Designing a minibinder against a bacterial FMN-binding domain-containing protein

A phenylalanine stands out from a strand of this target, a bacterial FMN-binding domain-containing protein, amid valines and leucines bordered by several arginines. The structures and outcomes described here all come from computation, and none has been measured.

The target sequence is: MVGGRDRVRRSVFTVTRNEATAGFVVVIEEIGKHRPITFAVGVRADGKVNDLAVLAYREAYGGEIRDRRFLGQYRGKALPDALLPHQDIRNISGATLSVQATGRAARKAIAVLRATGDLQ

The starting binder, 89 residues long, is: MSKEEQVAEIVKLLDGKSPKINLDPLQEMGELLAEIPSKKERKKAFKKVKKLIRKKMKKHKKKYNDPEADAKAESMIRVVGIFFELANQ

Modelled complex:
Amino acid sequence: MVGGRDRVRRSVFTVTRNEATAGFVVVIEEIGKHRPITFAVGVRADGKVNDLAVLAYREAYGGEIRDRRFLGQYRGKALPDALLPHQDIRNISGATLSVQATGRAARKAIAVLRATGDLQ
Amino acid sequence: MSKEEQVAEIVKLLDGKSPKINLDPLQEMGELLAEIPSKKERKKAFKKVKKLIRKKMKKHKKKYNDPEADAKAESMIRVVGIFFELANQ
């Protein structure tokens, strides 16, 4: 049984190791072209992105952002980084709006954690 | 990103657009994997977690005719990996 935690839906999941905060996973939605894309964004305790996953994609085109090599570009990124196609993120042709949404999701996840006081 | 841009993003989120979802089972799986000290045994355990998730999503695909079921399975597996990596320092 996977147990011990509240089954209430929430947007922020705190990861603890050896009684210290190790990081967070934040659920973020961003509009790609017309519909929201739901992301899970892993953020280290130092405020750097660990990784992202696409929890839901709701359009016919642009789902290529699930690609492992694309998402891997966000590892180690932080708020000073642009997180933009044709700057520090290689774009996916035909999926630019979804790529832009991914960068916004990563940035927003870190910003939320700062606003809640979870990150310094 | 400027402070103004950071504030704008926070205000946008505070408009109540952040979704809430239950990732507790995936978090527990990832954290349990991080408690396994042997890399070899951890790899075996993660392989079993992947099979479990894929099996459950195949049942879901059949029951609901969800064409996104395979992609959802891989996304859940990736989330387990995220929790594992964070917990594994």

That phenylalanine is the target's F13, and the binder meets it with L23 from helix 2 and F83 from helix 4. Helix 4 also lays R78, I82, E85 and L86 along the target's strands, around N50 to A53. Each candidate makes one or two substitutions in the baseline, meaning the best design so far.

Candidate 1. K to Y at position 72 and E to R at position 85 are together predicted to be harmless. Both lie in helix 4, where position 72 makes no lasting contact either way. E85 hydrogen-bonds to the target's N50 and forms a salt bridge with its R75; arginine gives up both and brings like charges together. These polar links therefore seem dispensable, but with no gain the baseline stays.

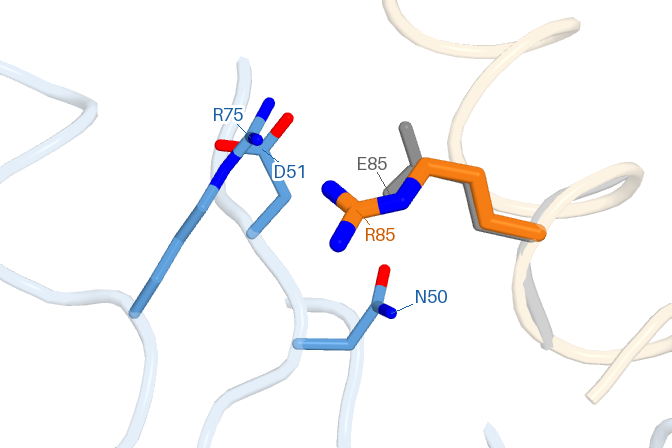
E to R at position 85, with the old side chain in gray, the new one in orange and target residues N50, D51 and R75 in blue. Here and below, any dashes link polar atoms that lie close in one sampled model; the description keeps to bonds found in a majority of the models.

Candidate 2. Q to M at position 27 has a neutral predicted effect and is not kept. The helix 2 glutamine hydrogen-bonds to the backbone of target T14, whereas methionine rests against F13, apparently an even trade of polar for nonpolar contact.

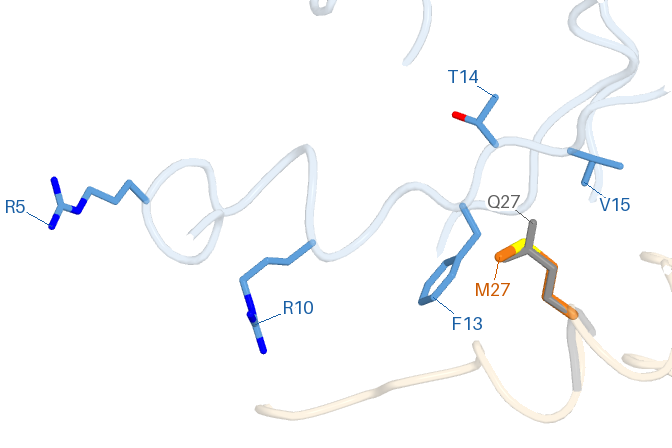
Q to M at position 27, with target R10, F13, T14 and V15.

Candidate 3. I to P at position 82 with L to M at position 86 is predicted to be very harmful. In the baseline, I82 lies against target D51 and L52, and L86 sits among V15, G23, R44 and N50. The altered binder cannot be placed reliably on the target. Proline, lacking a backbone NH, may disrupt helix 4, though its effect is not separated from methionine's.

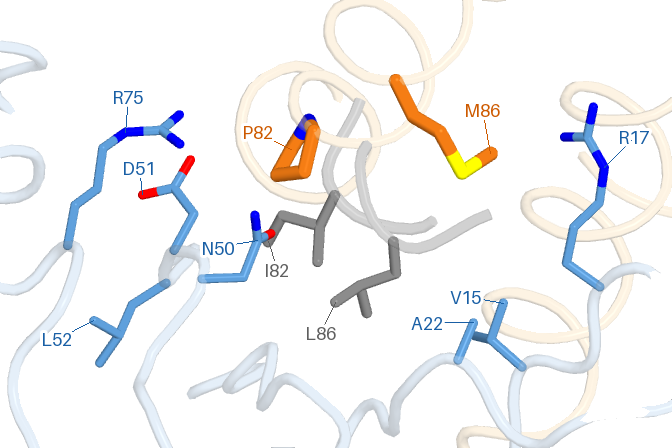
I to P at position 82 and L to M at position 86, overlaid on the baseline pose beside target V15, N50, D51 and L52.

Candidate 4. M to K at position 1 and V to A at position 79 come out level with the baseline, which stands. The binder's first residue does not engage the target. V79, in helix 4, only grazes target A40, A53 and L55, and alanine still brushes A53 and L55, so trimming it probably sacrifices little.

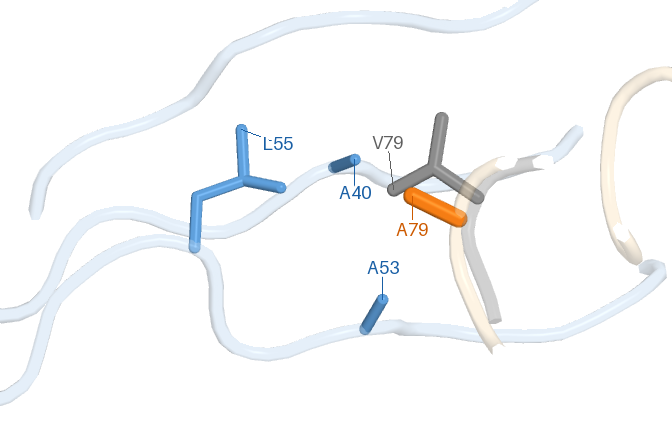
V to A at position 79, facing target A40, A53 and L55.

Candidate 5. N to D at position 88 is predicted to be harmless, and is not adopted. The asparagine, at the end of helix 4, skims target R17. Aspartate might be expected to pair with that arginine, but no stable contact forms.

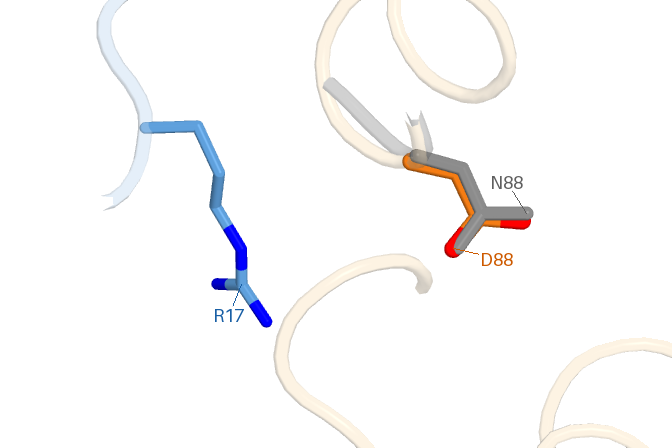
N to D at position 88, with target R17.

Candidate 6. For M to L at position 57, the predicted effect is neutral. Neither side chain reaches the target from helix 3. Elsewhere, binder I21 picks up target F13, while binder K20 and A71 let go of target R9 and R66, without evident consequence. The baseline is unchanged.

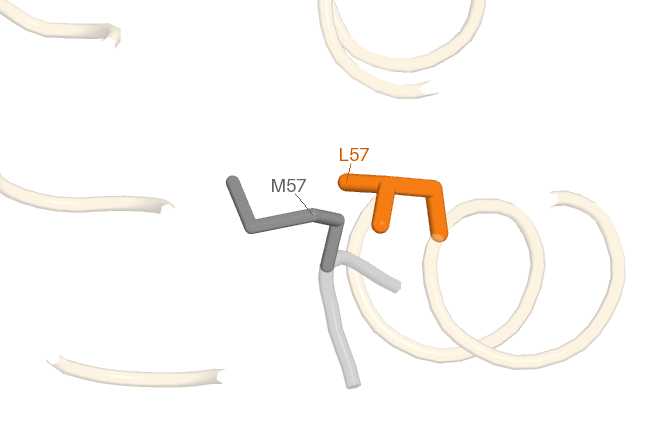
M to L at position 57, with no target residue near enough to show.

Candidate 7. E to L at position 68 with L to A at position 86 is inferior by the score. Position 68, in helix 4, merely swaps a glancing contact with target R66 for one with Y57. Alanine at 86 keeps target V15 but no longer reaches G23, R44 or N50, and the hydrogen bond to N50 passes from binder E85 to the backbone of I82. The lost leucine packing is the likelier cause, although the pair leaves that unproven.

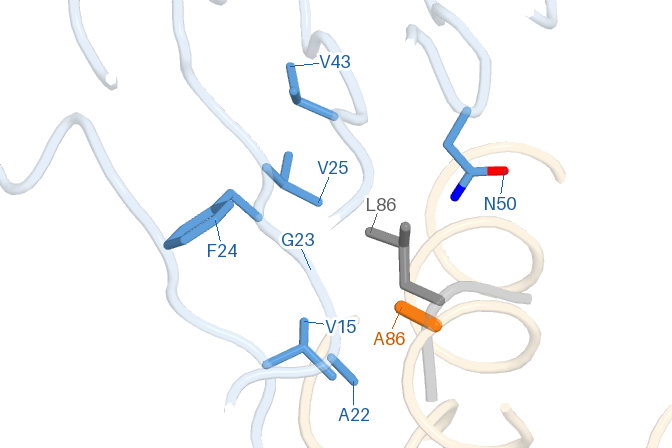
L to A at position 86, among target V15, G23 and N50.

Candidate 8. L to Y at position 86 has a strongly negative predicted effect. Tyrosine retains leucine's partners, extends to target A22, F24 and G42, and hydrogen-bonds to N50 and the backbones of F24 and V43, while binder I82 slips from target L52 toward V25. The richer contacts do not explain the result; perhaps housing a large ring and its hydroxyl costs more than it returns.

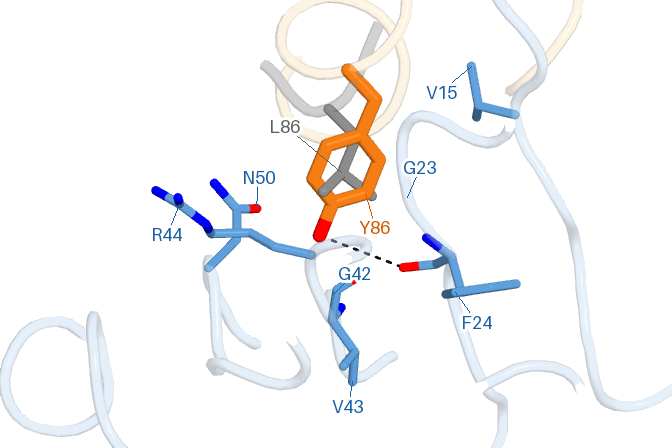
L to Y at position 86, among target V15, F24, V43 and N50.

Candidate 9. L to A at position 13 and S to A at position 75 are jointly predicted to be helpful, and both enter the baseline. In helix 1, position 13 loses its contact with target K108. In helix 4, position 75 exchanges a hydrogen bond to the backbone of target V54 for nonpolar contact with L55. Alanine plausibly suits both the helix and that leucine, but neither substitution can claim the gain alone.

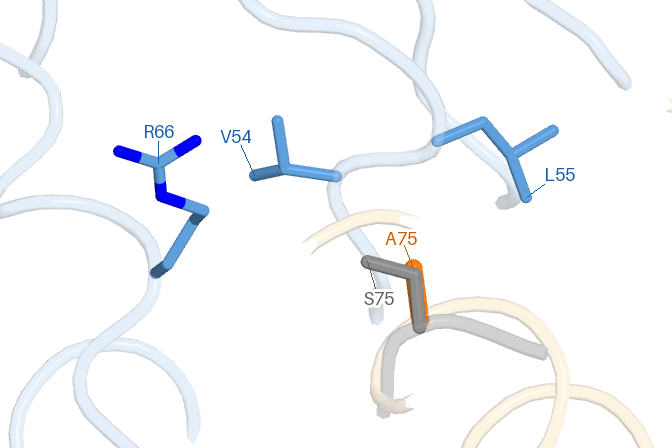
S to A at position 75, with target V54, L55 and R66.

Candidate 10. L to K at position 23 is predicted to be harmful. In the current baseline this helix 2 leucine covers target F13 and V27, whereas lysine finds no steady partner. A charged side chain presumably fits that hydrophobic patch poorly, and leucine stays.

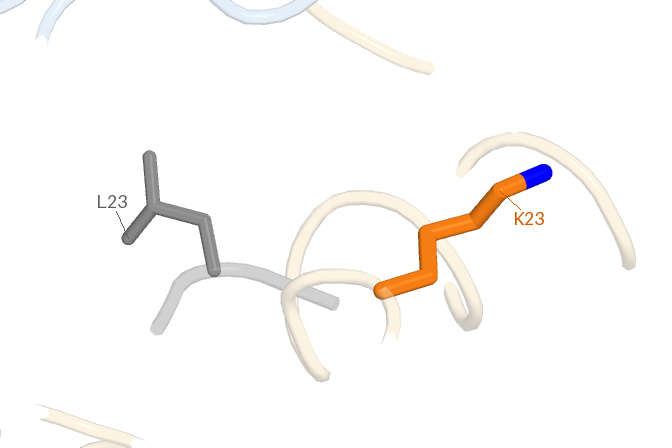
L to K at position 23, with the earlier binder overlaid on the new pose and no target residue close enough to draw.

Candidate 11. E to S at position 68 makes no appreciable predicted difference. E68 now forms a salt bridge with target R66, which serine cannot maintain. The bridge seems worth little, as is common where water competes for the charges, and the baseline holds.

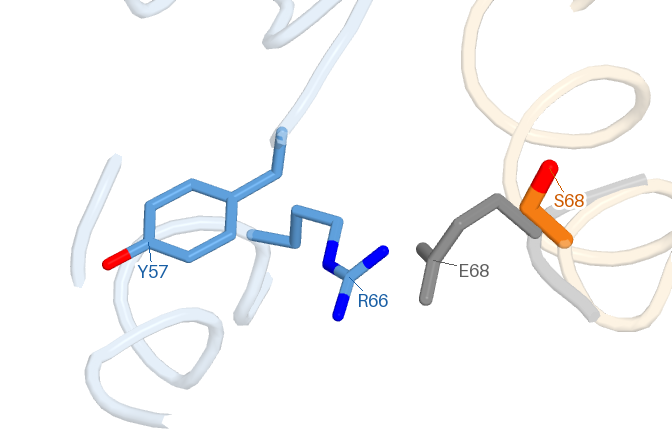
E to S at position 68, with target Y57 and R66.

Candidate 12. F to W at position 83 is far inferior by the score. Both rings meet target F13, V15 and V25, but with tryptophan the binder shifts. Its Q27 loses the hydrogen bond to target T14, its A75 leaves target L55, and its R42 approaches the like-charged target R17. The larger ring appears to fit only by displacing the rest of the interface.

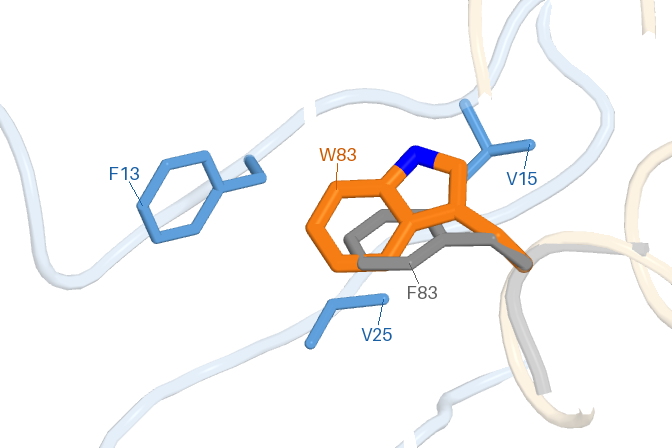
F to W at position 83, against target F13, V15 and V25.

Candidate 13. For I to N at position 82 with L to G at position 86, the predicted effect is strongly negative. No dependable pose emerges once the side chains covering target D51 and L52 and the hollow by V15 are replaced. Both substitutions remove hydrophobic surface and introduce poorer helix formers, and either factor could contribute.

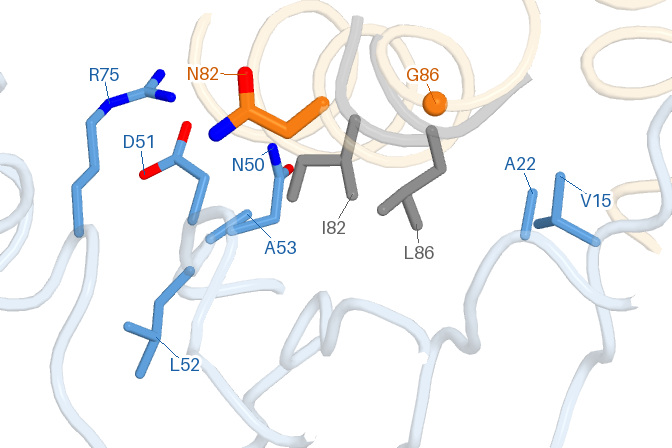
I to N at position 82 and L to G at position 86, overlaid on the baseline pose beside target V15, N50, D51 and L52.

Candidate 14. A to H at position 71 is superior by the score and is carried forward. Both residues contact target R66 from helix 4, but a histidine ring may offer the arginine a broader surface. Binder R78 also loses a close like-charge approach to target R68, which could help, while binder A75 parts from target L55.

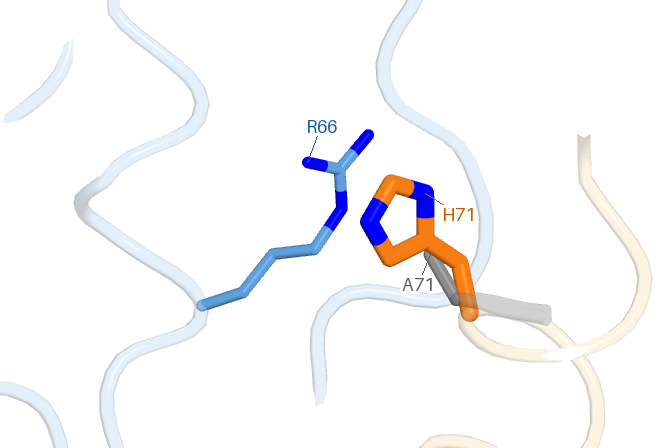
A to H at position 71, beside target R66.

Candidate 15. D to G at position 24 and M to I at position 29 are predicted to be harmless, and neither is retained. Both are in helix 2. Glycine gives up the salt bridge to target R10 and only brushes F13, while position 29 stays out of the interface. This charge pair, too, looks optional.

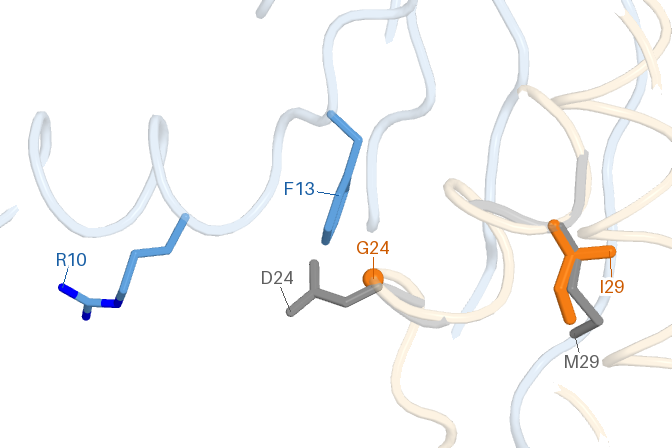
D to G at position 24 and M to I at position 29, with target R10 and F13.

Candidate 16. D to Y at position 24 is on a par with the baseline, so aspartate remains. Tyrosine trades the bridge to target R10 for contact with F13, suggesting that this position accepts quite different chemistries.

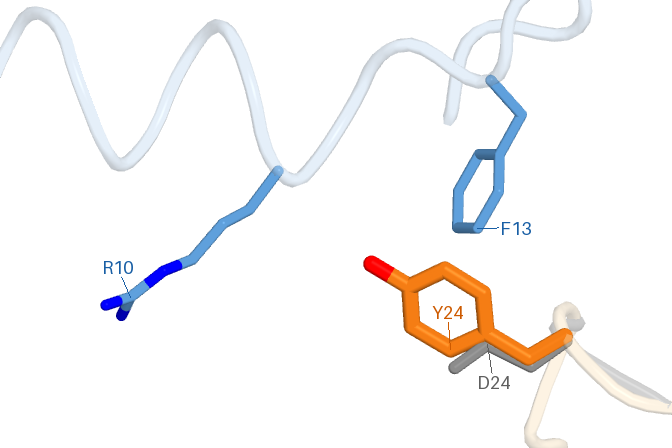
D to Y at position 24, with target R10 and F13.

Candidate 17. D to I at position 24 with V to W at position 79 is predicted to be severely harmful. Isoleucine drops the bridge to target R10, a loss tolerated before, so suspicion falls on tryptophan. Where valine made only light contact, it presses against target F13, V25, V27, A40 and L55, and binder I21, L23 and R78 lose hold of target L55, F13 and L71, respectively. It probably acts as a wedge.

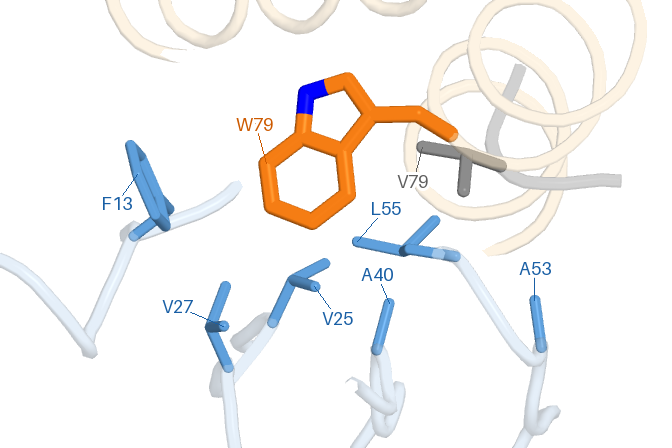
V to W at position 79, among target F13, V25, V27, A40 and L55.

Candidate 18. D to A at position 24 with H to A at position 71 has a neutral predicted effect, leaving the baseline in place. The contacts with target R10 and R66 disappear, while binder L23 regains target V27. Undoing the histidine might be expected to hurt; the restored packing may compensate, but the contacts do not settle it.

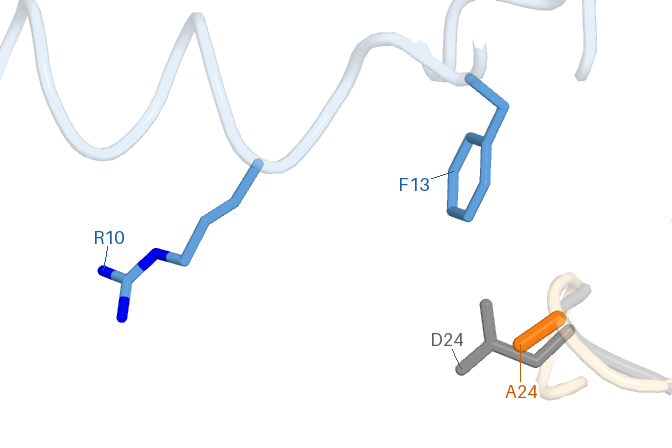
D to A at position 24, with target R10 and F13.

Candidate 19. A to W at position 34 with F to W at position 83 is far inferior by the score. W34 makes a new contact from helix 2 to target R17. W83 keeps phenylalanine's partners, but binder Q27 again loses target T14, and binder D24 loses target R10. This echoes candidate 12, and the added tryptophan provides no rescue.

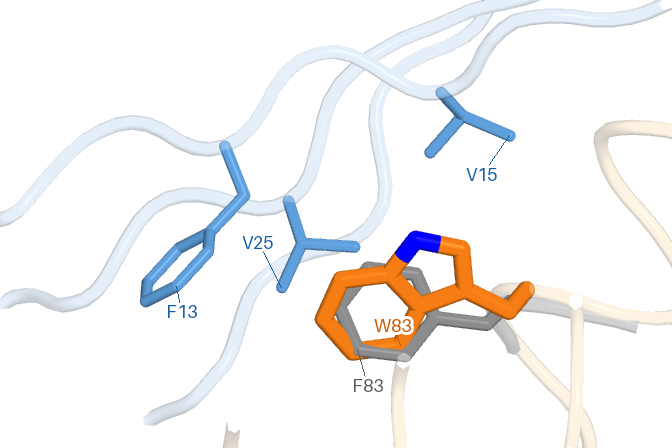
F to W at position 83, with target F13, V15 and V25.

The best design overall is candidate 14, which carries L to A at position 13, S to A at position 75 and A to H at position 71. It is superior to the start by the score, and its interface is predicted with confidence.

Its sequence is: MSKEEQVAEIVKALDGKSPKINLDPLQEMGELLAEIPSKKERKKAFKKVKKLIRKKMKKHKKKYNDPEADHKAEAMIRVVGIFFELANQ

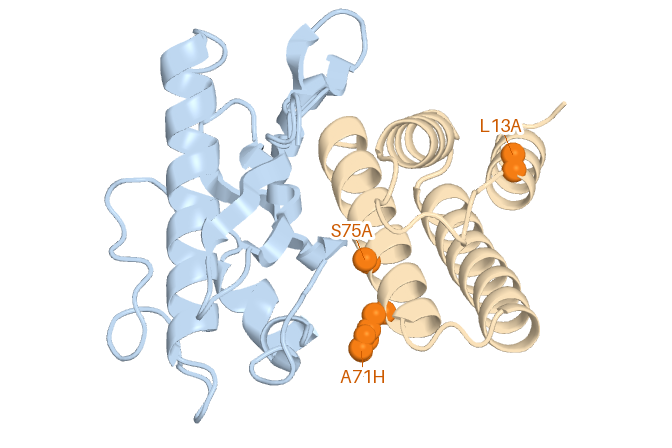
The whole final complex, with the target in pale blue, the binder in pale orange and side chains that differ from the start as orange spheres.

The predictions favor a binder that covers this target's strands with closely fitted hydrophobic side chains. That means phenylalanine at 83 against target F13, V15 and V25, leucine at 86 between target V15 and N50, and leucine at 23 over target F13. Isoleucine at 82 probably belongs with them, although it is only ever changed alongside 86. Binder R78 keeps a salt bridge to target D51 and a hydrogen bond to the backbone of L52, but its importance is untested.

Around this core, the predictions favor the alanines at 13 and 75 as a pair, a small residue at 79 and, less certainly, histidine at 71. The salt bridges from 24, 68 and 85 appear negotiable. What they disfavor is extra bulk at 83 and 86, and probably at 79, lysine at 23, and combinations that strip hydrophobic surface from 82 and 86 or risk breaking the helix there. In these models, a side chain that fits the available space does better than one that simply touches more of the target.